The target was a DUF1249 domain-containing protein.

Target sequence: MIKDVKRQRYQFDLAALQRLAAVNYAALLKVVAQMKQGGERLIKVGQHLHFRVAVLQRAPYTTDIRIKQQALNKQLPGLVEAELEVRLYHDAQLAEVTRSQHVQRLQPVYQQPNPAMHQSNEKFQVNKFLQEWLELIRERGLATEY

Starting binder: MLELIFKIERMLLRIIASSPGKLRFKVEKDGEWYYLYIYYRGRKYTVRFKLDDEDTLKKGLKRIEEVKEIIERESQ

Predicted starting complex, target first:
């Protein structure tokens, strides 16, 4: 059972994760294209949601970005503010989520007994969550600069 | 199972982002059941599942997808 799941996830995660990282790189690069190091953008999505995007550091081959997803105007019960830190690798044109907090609104009940399997599955899922954030920003984002 | 939970959360995020007007939701736990309530235009939609039970998660995912479609039709 566990070996079958690990083999399936390895095959899926490698190819899909690399494709996902490239899509996220291209999308995120557009979001931060005009931002300087230390800068922050507030992007409103619909009537209830916003994203705070900050460029933490720009280096010749990498850019470090923090994205916070927050509720607007009213406290939505059950919505926990979520945060991702993402590194862009300009040589490879790939984005990597390097840190994630509270991306799950429904907190997991159990700890994973297999750290390697848990880490691989979680890495794909947080990158998929980043893709969803970037699509929402592209489709419905209304930027308010500070 | 993390994948299914993530998909449910993704659907909720889509509903939050795309729904015009007043929207509320909350999550309650009763025993092993999690109840996600979505309130839109005077209606209450319920999605429920157990975090350890793949069958209920699959049904919950189908249910929140249905709720998203209903709300999208109502918001056009």

Every structure and outcome below came from computational prediction, and none was measured.

The first mutant changed phenylalanine 6 to tryptophan and serine 18 to tyrosine in the binder's first helix, and phenylalanine 25 to isoleucine in its first strand. Phe6 had rested on the target's Gln125, Lys128 and Phe129, Ser18 had grazed Arg140, and Phe25 had met Gly78 and Leu79. The prediction classified this mutant as affinity-enhancing, and it became the incumbent, the design to beat.

Trp6 left the target's Lys128 but added Val103, Gln104 and Val126. Tyr18 lay against Leu136 and Arg140 and hydrogen-bonded to Glu139, while Ile25 moved to Leu76. The two larger aromatics probably covered more surface, though no substitution could be credited alone.

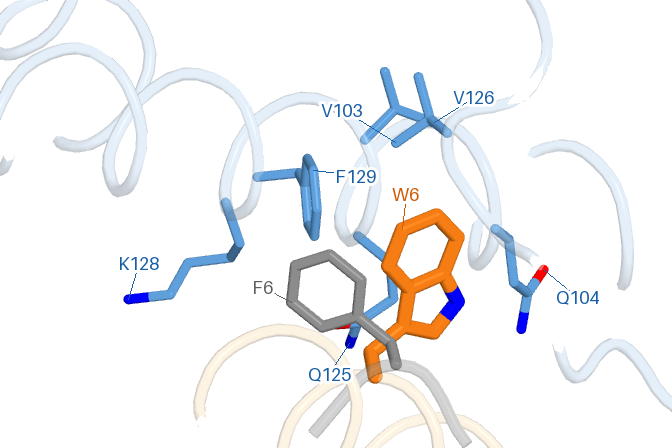
Phenylalanine 6 (gray) to tryptophan (orange), with target residues including Val103, Gln125 and Phe129 in blue. Each close-up shows one of several predicted models, with close polar atoms joined by dashes; the text counts only contacts that most of the models share.

Next came arginine 10 to histidine, tyrosine 18 to aspartate and, in the second strand, tyrosine 34 to valine. Arg10 had hydrogen-bonded to the target's Gln125 and leaned on Lys128 and Phe129, Tyr18 had engaged Leu136, Glu139 and Arg140, and Tyr34 had touched Leu106. Following these substitutions, predicted binding was reduced, and the incumbent stayed. His10 met the target's Glu132 and Asp18 formed a salt bridge with Arg140, but Val34 had no lasting contact. The new charge pair apparently could not repay what the shorter side chains gave up.

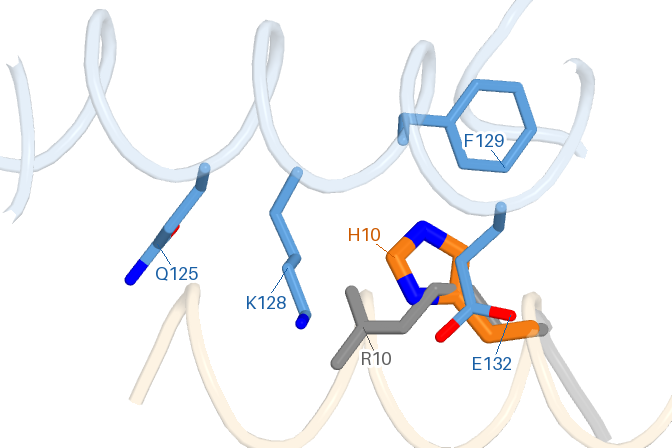
Arginine 10 to histidine, beside the target's Gln125, Lys128, Phe129 and Glu132.

The third mutant combined tryptophan 6 to phenylalanine, alanine 17 to proline and glycine 21 to valine. Trp6 had covered the target patch around Val126, Ala17 had touched Leu136, and the loop residue Gly21 had made backbone hydrogen bonds with Gln47 and His48. The modelled complex showed severely impaired binding, and the mutant was dropped. No reliable pose emerged. Proline lacks the backbone hydrogen a helix needs, making it one plausible culprit.

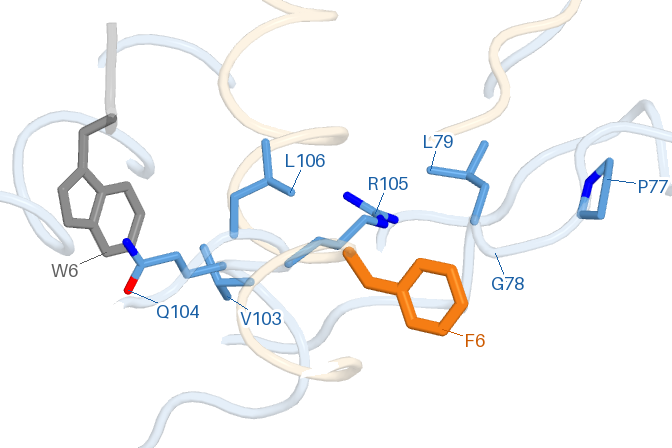
Tryptophan 6 to phenylalanine, overlaid on the incumbent's pose, with target residues including Leu79, Val103 and Leu106.

Another mutant changed leucine 2 to alanine, glutamate 9 to leucine, alanine 17 to glutamate and isoleucine 25 to threonine. Leu2 had touched the target's Pro108 and Tyr110, Glu9 had hydrogen-bonded to the backbone of Arg105 and Leu106, and Ala17 and Ile25 had met Leu136 and Leu76, respectively. Predicted affinity worsened sharply, so none was kept. The binder could not be placed with confidence. Lost hydrogen bonds, or polar groups facing the target's leucines, may have been responsible.

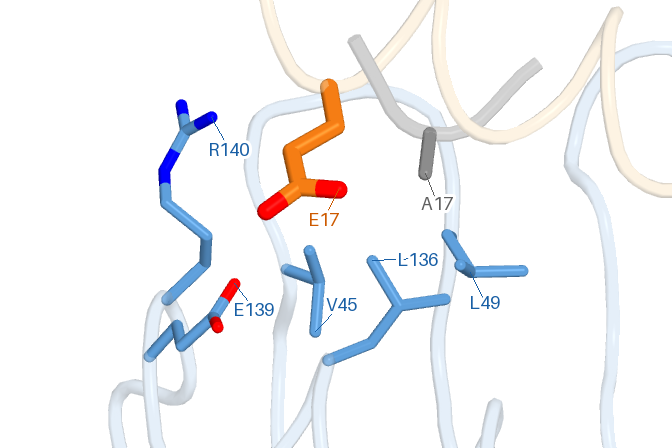
Alanine 17 to glutamate, near the target's Leu49, Leu136, Glu139 and Arg140.

Leucine 13 to tryptophan was paired with isoleucine 16 to serine. Both helix residues had pressed against the target's Leu49, with Leu13 also reaching Phe129 and Leu136. According to the prediction, the pair made the binder far worse at holding the target, and it was discarded. The pose was uncertain, but a bulky ring could have crowded this hydrophobic patch while serine left part of it bare.

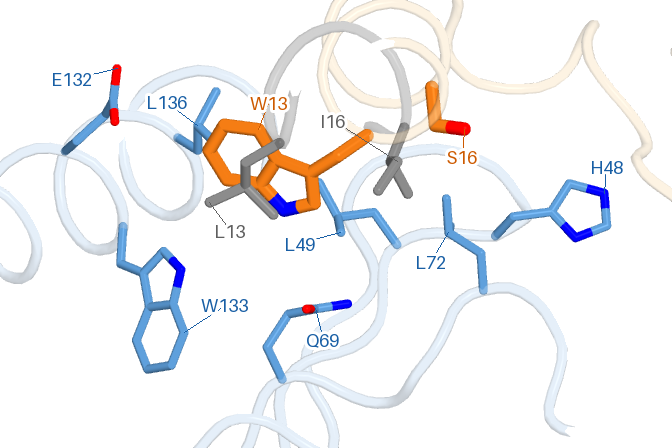
Leucine 13 to tryptophan and isoleucine 16 to serine, with the target's His48, Leu49, Trp133 and Leu136.

The sixth mutant carried arginine 14 to tyrosine and tyrosine 18 to glutamine. Arg14 had formed salt bridges with the target's Glu132, Glu135 and Glu139, and Tyr18, a helical turn away, had lain on Leu136 and Arg140. The computed classification was strongly affinity-reducing, leaving the incumbent in place. There was no dependable structure to inspect, though removing a positive charge opposite an acidic cluster seemed a likely cost, as did losing the ring at 18.

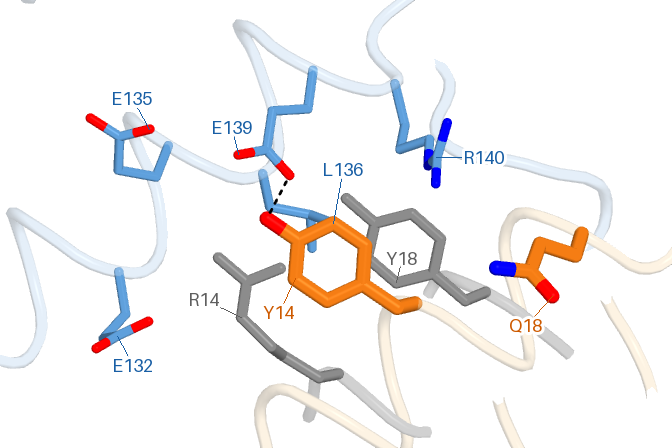
Arginine 14 to tyrosine and tyrosine 18 to glutamine, facing the target's Glu132, Glu135, Leu136, Glu139 and Arg140.

Then came alanine 17 to isoleucine, leucine 23 to isoleucine and phenylalanine 49 to glutamine. From helix, loop and third strand, the original residues had contacted the target's Leu136, His48 and Leu106, respectively. Following these substitutions, expected binding was greatly reduced, and they were set aside. The prediction settled on no clear arrangement. Position 17 may have lacked room for a branched side chain, or glutamine may have been too polar for the target's Leu106.

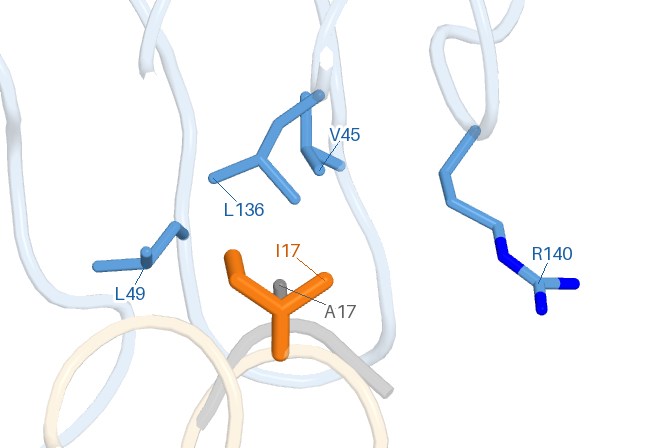
Alanine 17 to isoleucine, among the target's Val45, Leu49, Leu136 and Arg140.

The eighth mutant joined tyrosine 18 to tryptophan with glycine 21 to valine. Tyr18 had engaged the target's Leu136, Glu139 and Arg140, and Gly21 had bonded to Gln47 and His48. The predicted complex showed impaired binding, and the incumbent remained. Trp18 kept only the target's Arg140, and Val21 only the backbone bond with His48. Tyrosine's hydroxyl and glycine's flexibility may each have helped this end of the binder fit.

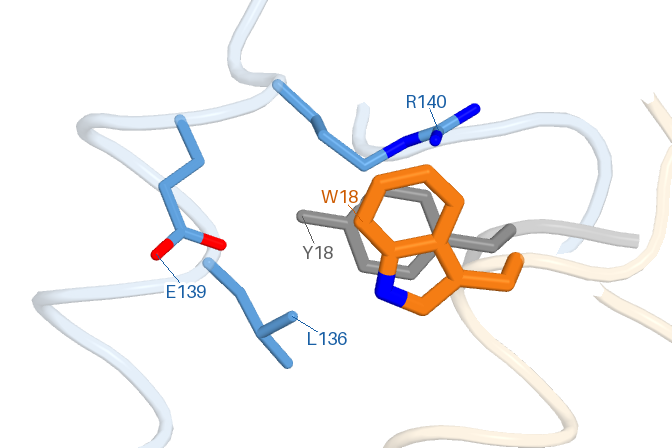
Tyrosine 18 to tryptophan, beside the target's Leu136, Glu139 and Arg140.

Arginine 10 to glutamate arrived with proline 20 to threonine. Arg10 had contacted the target's Gln125, Lys128 and Phe129, whereas Pro20, in the loop, had only brushed Gln47. Computed affinity worsened greatly, and neither was retained. No trustworthy pose was available. Glutamate might have been repelled by the target's nearby Glu132, and losing proline might have loosened the loop.

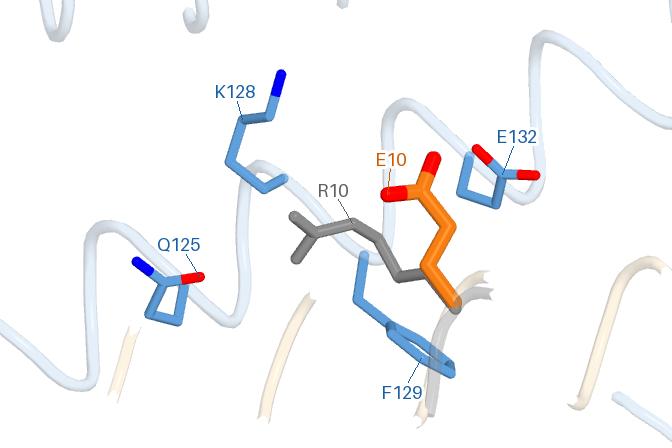
Arginine 10 to glutamate, overlaid on the incumbent's pose, with the target's Gln125, Lys128, Phe129 and Glu132.

The tenth mutant changed methionine 11 to leucine and serine 19 to alanine. Met11, in the first helix, had made no consistent contact, and Ser19, just past it, had formed a backbone hydrogen bond with the target's His48. According to the prediction, these made the binder better at holding the target, giving a new incumbent. Leu11 still had no stable partner and Ala19 kept the same bond, so the contacts did not explain the gain.

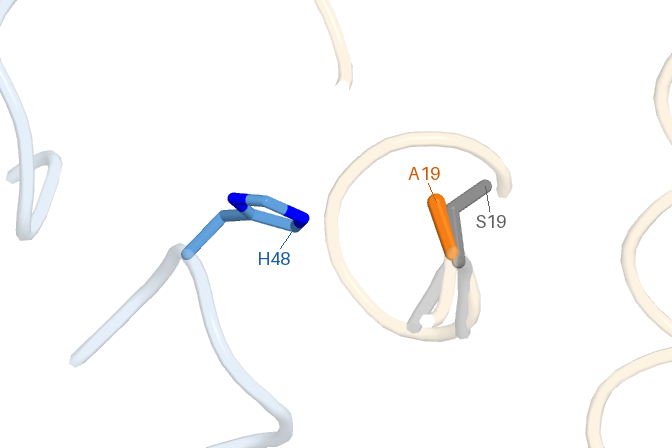
Serine 19 to alanine, next to the target's His48.

Glutamate 9 to glutamine was tried alongside glutamate 74 to aspartate. Glu9 had lain along the target's Gln104, Arg105 and Leu106, with hydrogen bonds to that loop's backbone and a salt bridge to Arg105. Glu74, in the binder's second helix, had no regular contact. The mutant was predicted to be affinity-enhancing, and both substitutions were carried forward.

Gln9 gave up the salt bridge but bonded to the backbone of the target's Val103 as well as Arg105 and Leu106. An amide can both donate and accept hydrogen bonds, which probably suited this loop. Asp74 stayed off the interface, although an indirect contribution could not be excluded.

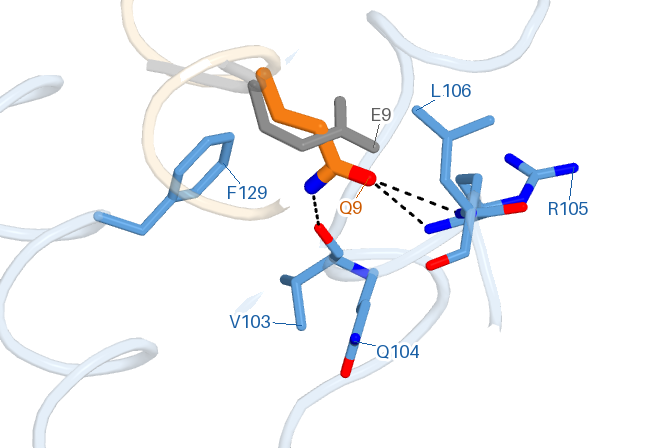
Glutamate 9 to glutamine, with the target's Val103, Gln104, Arg105 and Leu106.

The twelfth mutant changed leucine 2 to histidine, leucine 13 to phenylalanine and, in a loop, leucine 51 to methionine. Leu2 had touched the target's Pro108 and His118, Leu13 had nestled among Leu49, Gln69, Phe129 and Leu136, and Leu51 had spanned Leu106 to Pro108. Following these changes, modelled binding was reduced, and the incumbent held. His2 lost steady contact, Phe13 met only the target's Gln69 and Arg105, and Met51 let go of Pro108. As with tryptophan earlier, a ring at 13 may have fitted poorly in leucine's place.

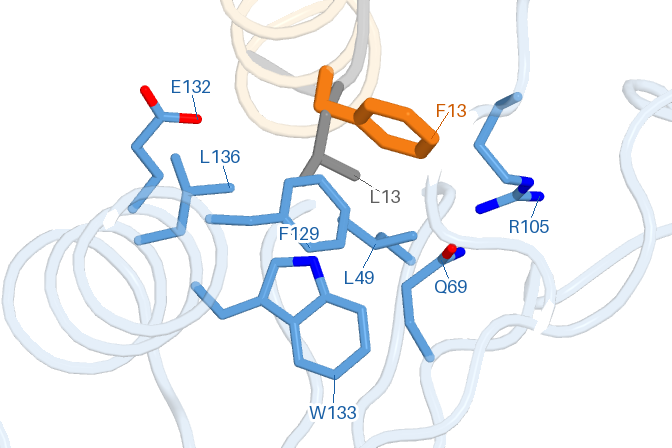
Leucine 13 to phenylalanine, amid the target's Leu49, Gln69, Arg105, Phe129 and Leu136.

Two loop substitutions followed, proline 20 to isoleucine and leucine 23 to methionine. Pro20 had skimmed the target's Gln47, and Leu23 had rested on His48 and Leu76. The computed complex showed badly impaired binding, so both were abandoned. The binder's position was unresolved. Both mutants lacking Pro20 had now fared very poorly, suggesting that it shaped the loop, though neither changed it alone.

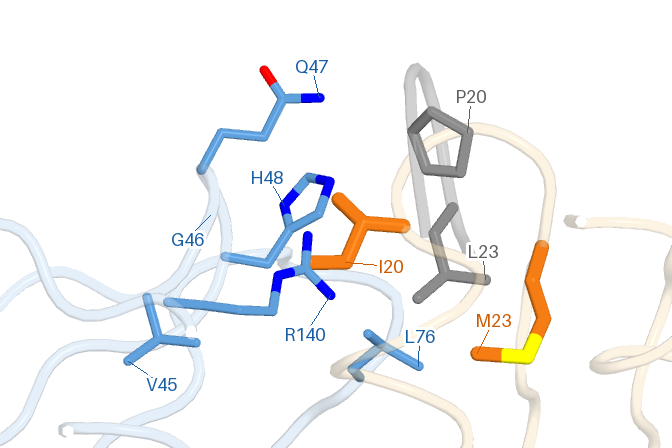
Proline 20 to isoleucine and leucine 23 to methionine, near the target's Gln47, His48 and Leu76.

The fourteenth mutant combined leucine 2 to isoleucine, lysine 22 to proline, glutamate 28 to lysine and isoleucine 71 to valine. Leu2 had met the target's Pro108 and His118, and Lys22 had grazed His48. The binder's Glu28 and Ile71 had no persistent contacts. Predicted affinity improved, and this became the incumbent. Ile2 only brushed the target's Gln104, Tyr110 and Asn121, Pro22 still grazed His48, and the other two remained uninvolved. The contacts offered no explanation, although proline might have stiffened the loop.

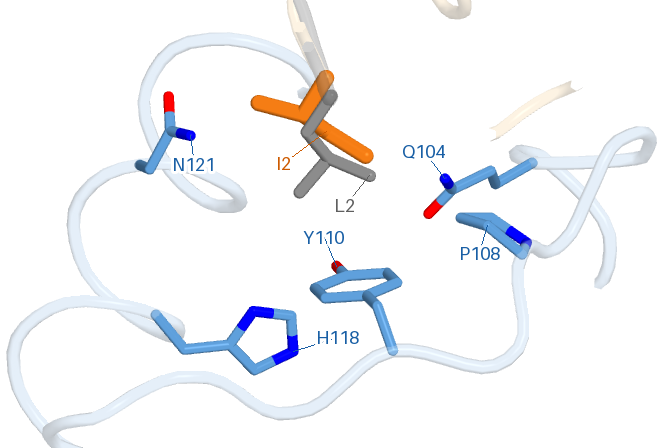
Leucine 2 to isoleucine, with the target's Gln104, Pro108, Tyr110, His118 and Asn121.

Next were glutamate 3 to isoleucine, arginine 24 to histidine and tyrosine 34 to methionine. Glu3 had lightly touched the target's Gln125, while the strand residues Arg24 and Tyr34 had leaned on Gln75 and Leu106, respectively. According to the prediction, the trio made the binder worse at holding the target, and it was not kept. Each new residue retained its partner, and His24 added a hydrogen bond to the target's Gln75 backbone. Elsewhere, however, the binder's Ile5 and Phe49 lost the target's Pro108 and Leu106, which perhaps outweighed the gains.

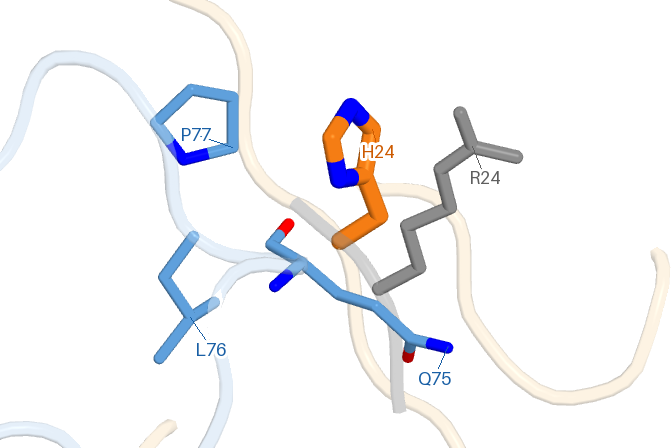
Arginine 24 to histidine, beside the target's Gln75, Leu76 and Pro77.

The sixteenth mutant changed tryptophan 6 to isoleucine and glutamine 9 to isoleucine. Trp6 had stretched from the target's Val103 and Gln104 to Gln125, Val126 and Phe129, and Gln9 had bonded to the backbone of Val103, Arg105 and Leu106. The prediction classed it as strongly affinity-reducing, and it was rejected. Ile6 reached only the target's Gln125, while Ile9 touched Leu106 and Phe129 without hydrogen bonds. Hydrophobicity apparently could not replace a broad ring and a well-placed amide.

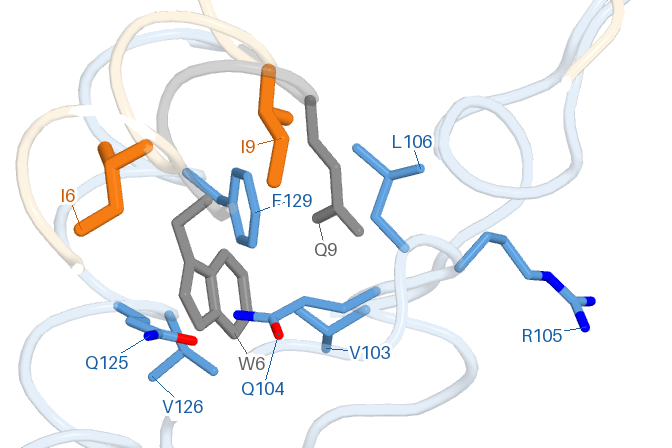
Tryptophan 6 and glutamine 9, each to isoleucine, with the target's Val103 to Leu106, Gln125, Val126 and Phe129.

Tyrosine 18 to glycine was combined with leucine 51 to isoleucine. Tyr18 had engaged the target's Leu136, Glu139 and Arg140, and Leu51 had sat against Leu106 and Pro108. Following these substitutions, predicted binding was greatly reduced, and the incumbent stood. No credible pose resulted. Glycine removed the side chain and may have frayed the helix end, though the change at 51 could also have contributed.

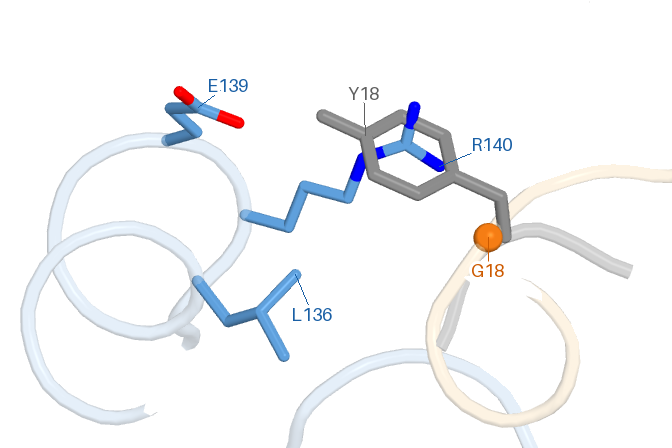
Tyrosine 18 to glycine, opposite the target's Leu136, Glu139 and Arg140.

The best design overall was the fourteenth mutant, which also inherited the substitutions of the first, tenth and eleventh. It had a confidently modelled interface and was predicted to bind far better than the starting binder.

Final binder: MIELIWKIQRLLLRIIAYAPGPLRIKVKKDGEWYYLYIYYRGRKYTVRFKLDDEDTLKKGLKRIEEVKEIVERDSQ

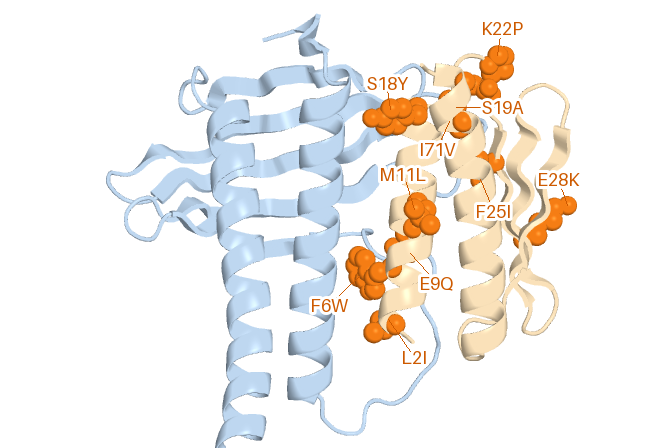
The final complex, with the target pale blue, the binder pale orange and side chains that differ from the start as orange spheres.

Against this target, the predictions favored an interface carried by the binder's first helix. They preferred a broad tryptophan at 6, reaching from the target's Val103 to Phe129, and a glutamine at 9 to pair with loop backbone. Arginines suited 10 and 14, the latter facing the target's glutamate cluster. Aliphatic Leu13 and Ile16 and small Ala17 matched the target's Leu49 and Leu136 patch, and tyrosine at 18 supplied both a ring and a hydrogen bond. Beyond the helix, the favored designs kept Pro20, Gly21 and Leu23 near the target's Gln47 and His48, Ile25 on its Leu76, and Tyr34, Phe49 and Leu51 around its Leu106.

Because substitutions always came in groups, each preference remained an inference. With that caveat, the predictions favored avoiding smaller residues at 6, hydrophobic ones at 9, aromatics at 13 and anything larger than alanine at 17, and leaving Arg10, Arg14, Tyr18 and the loop's proline and glycine pair in place.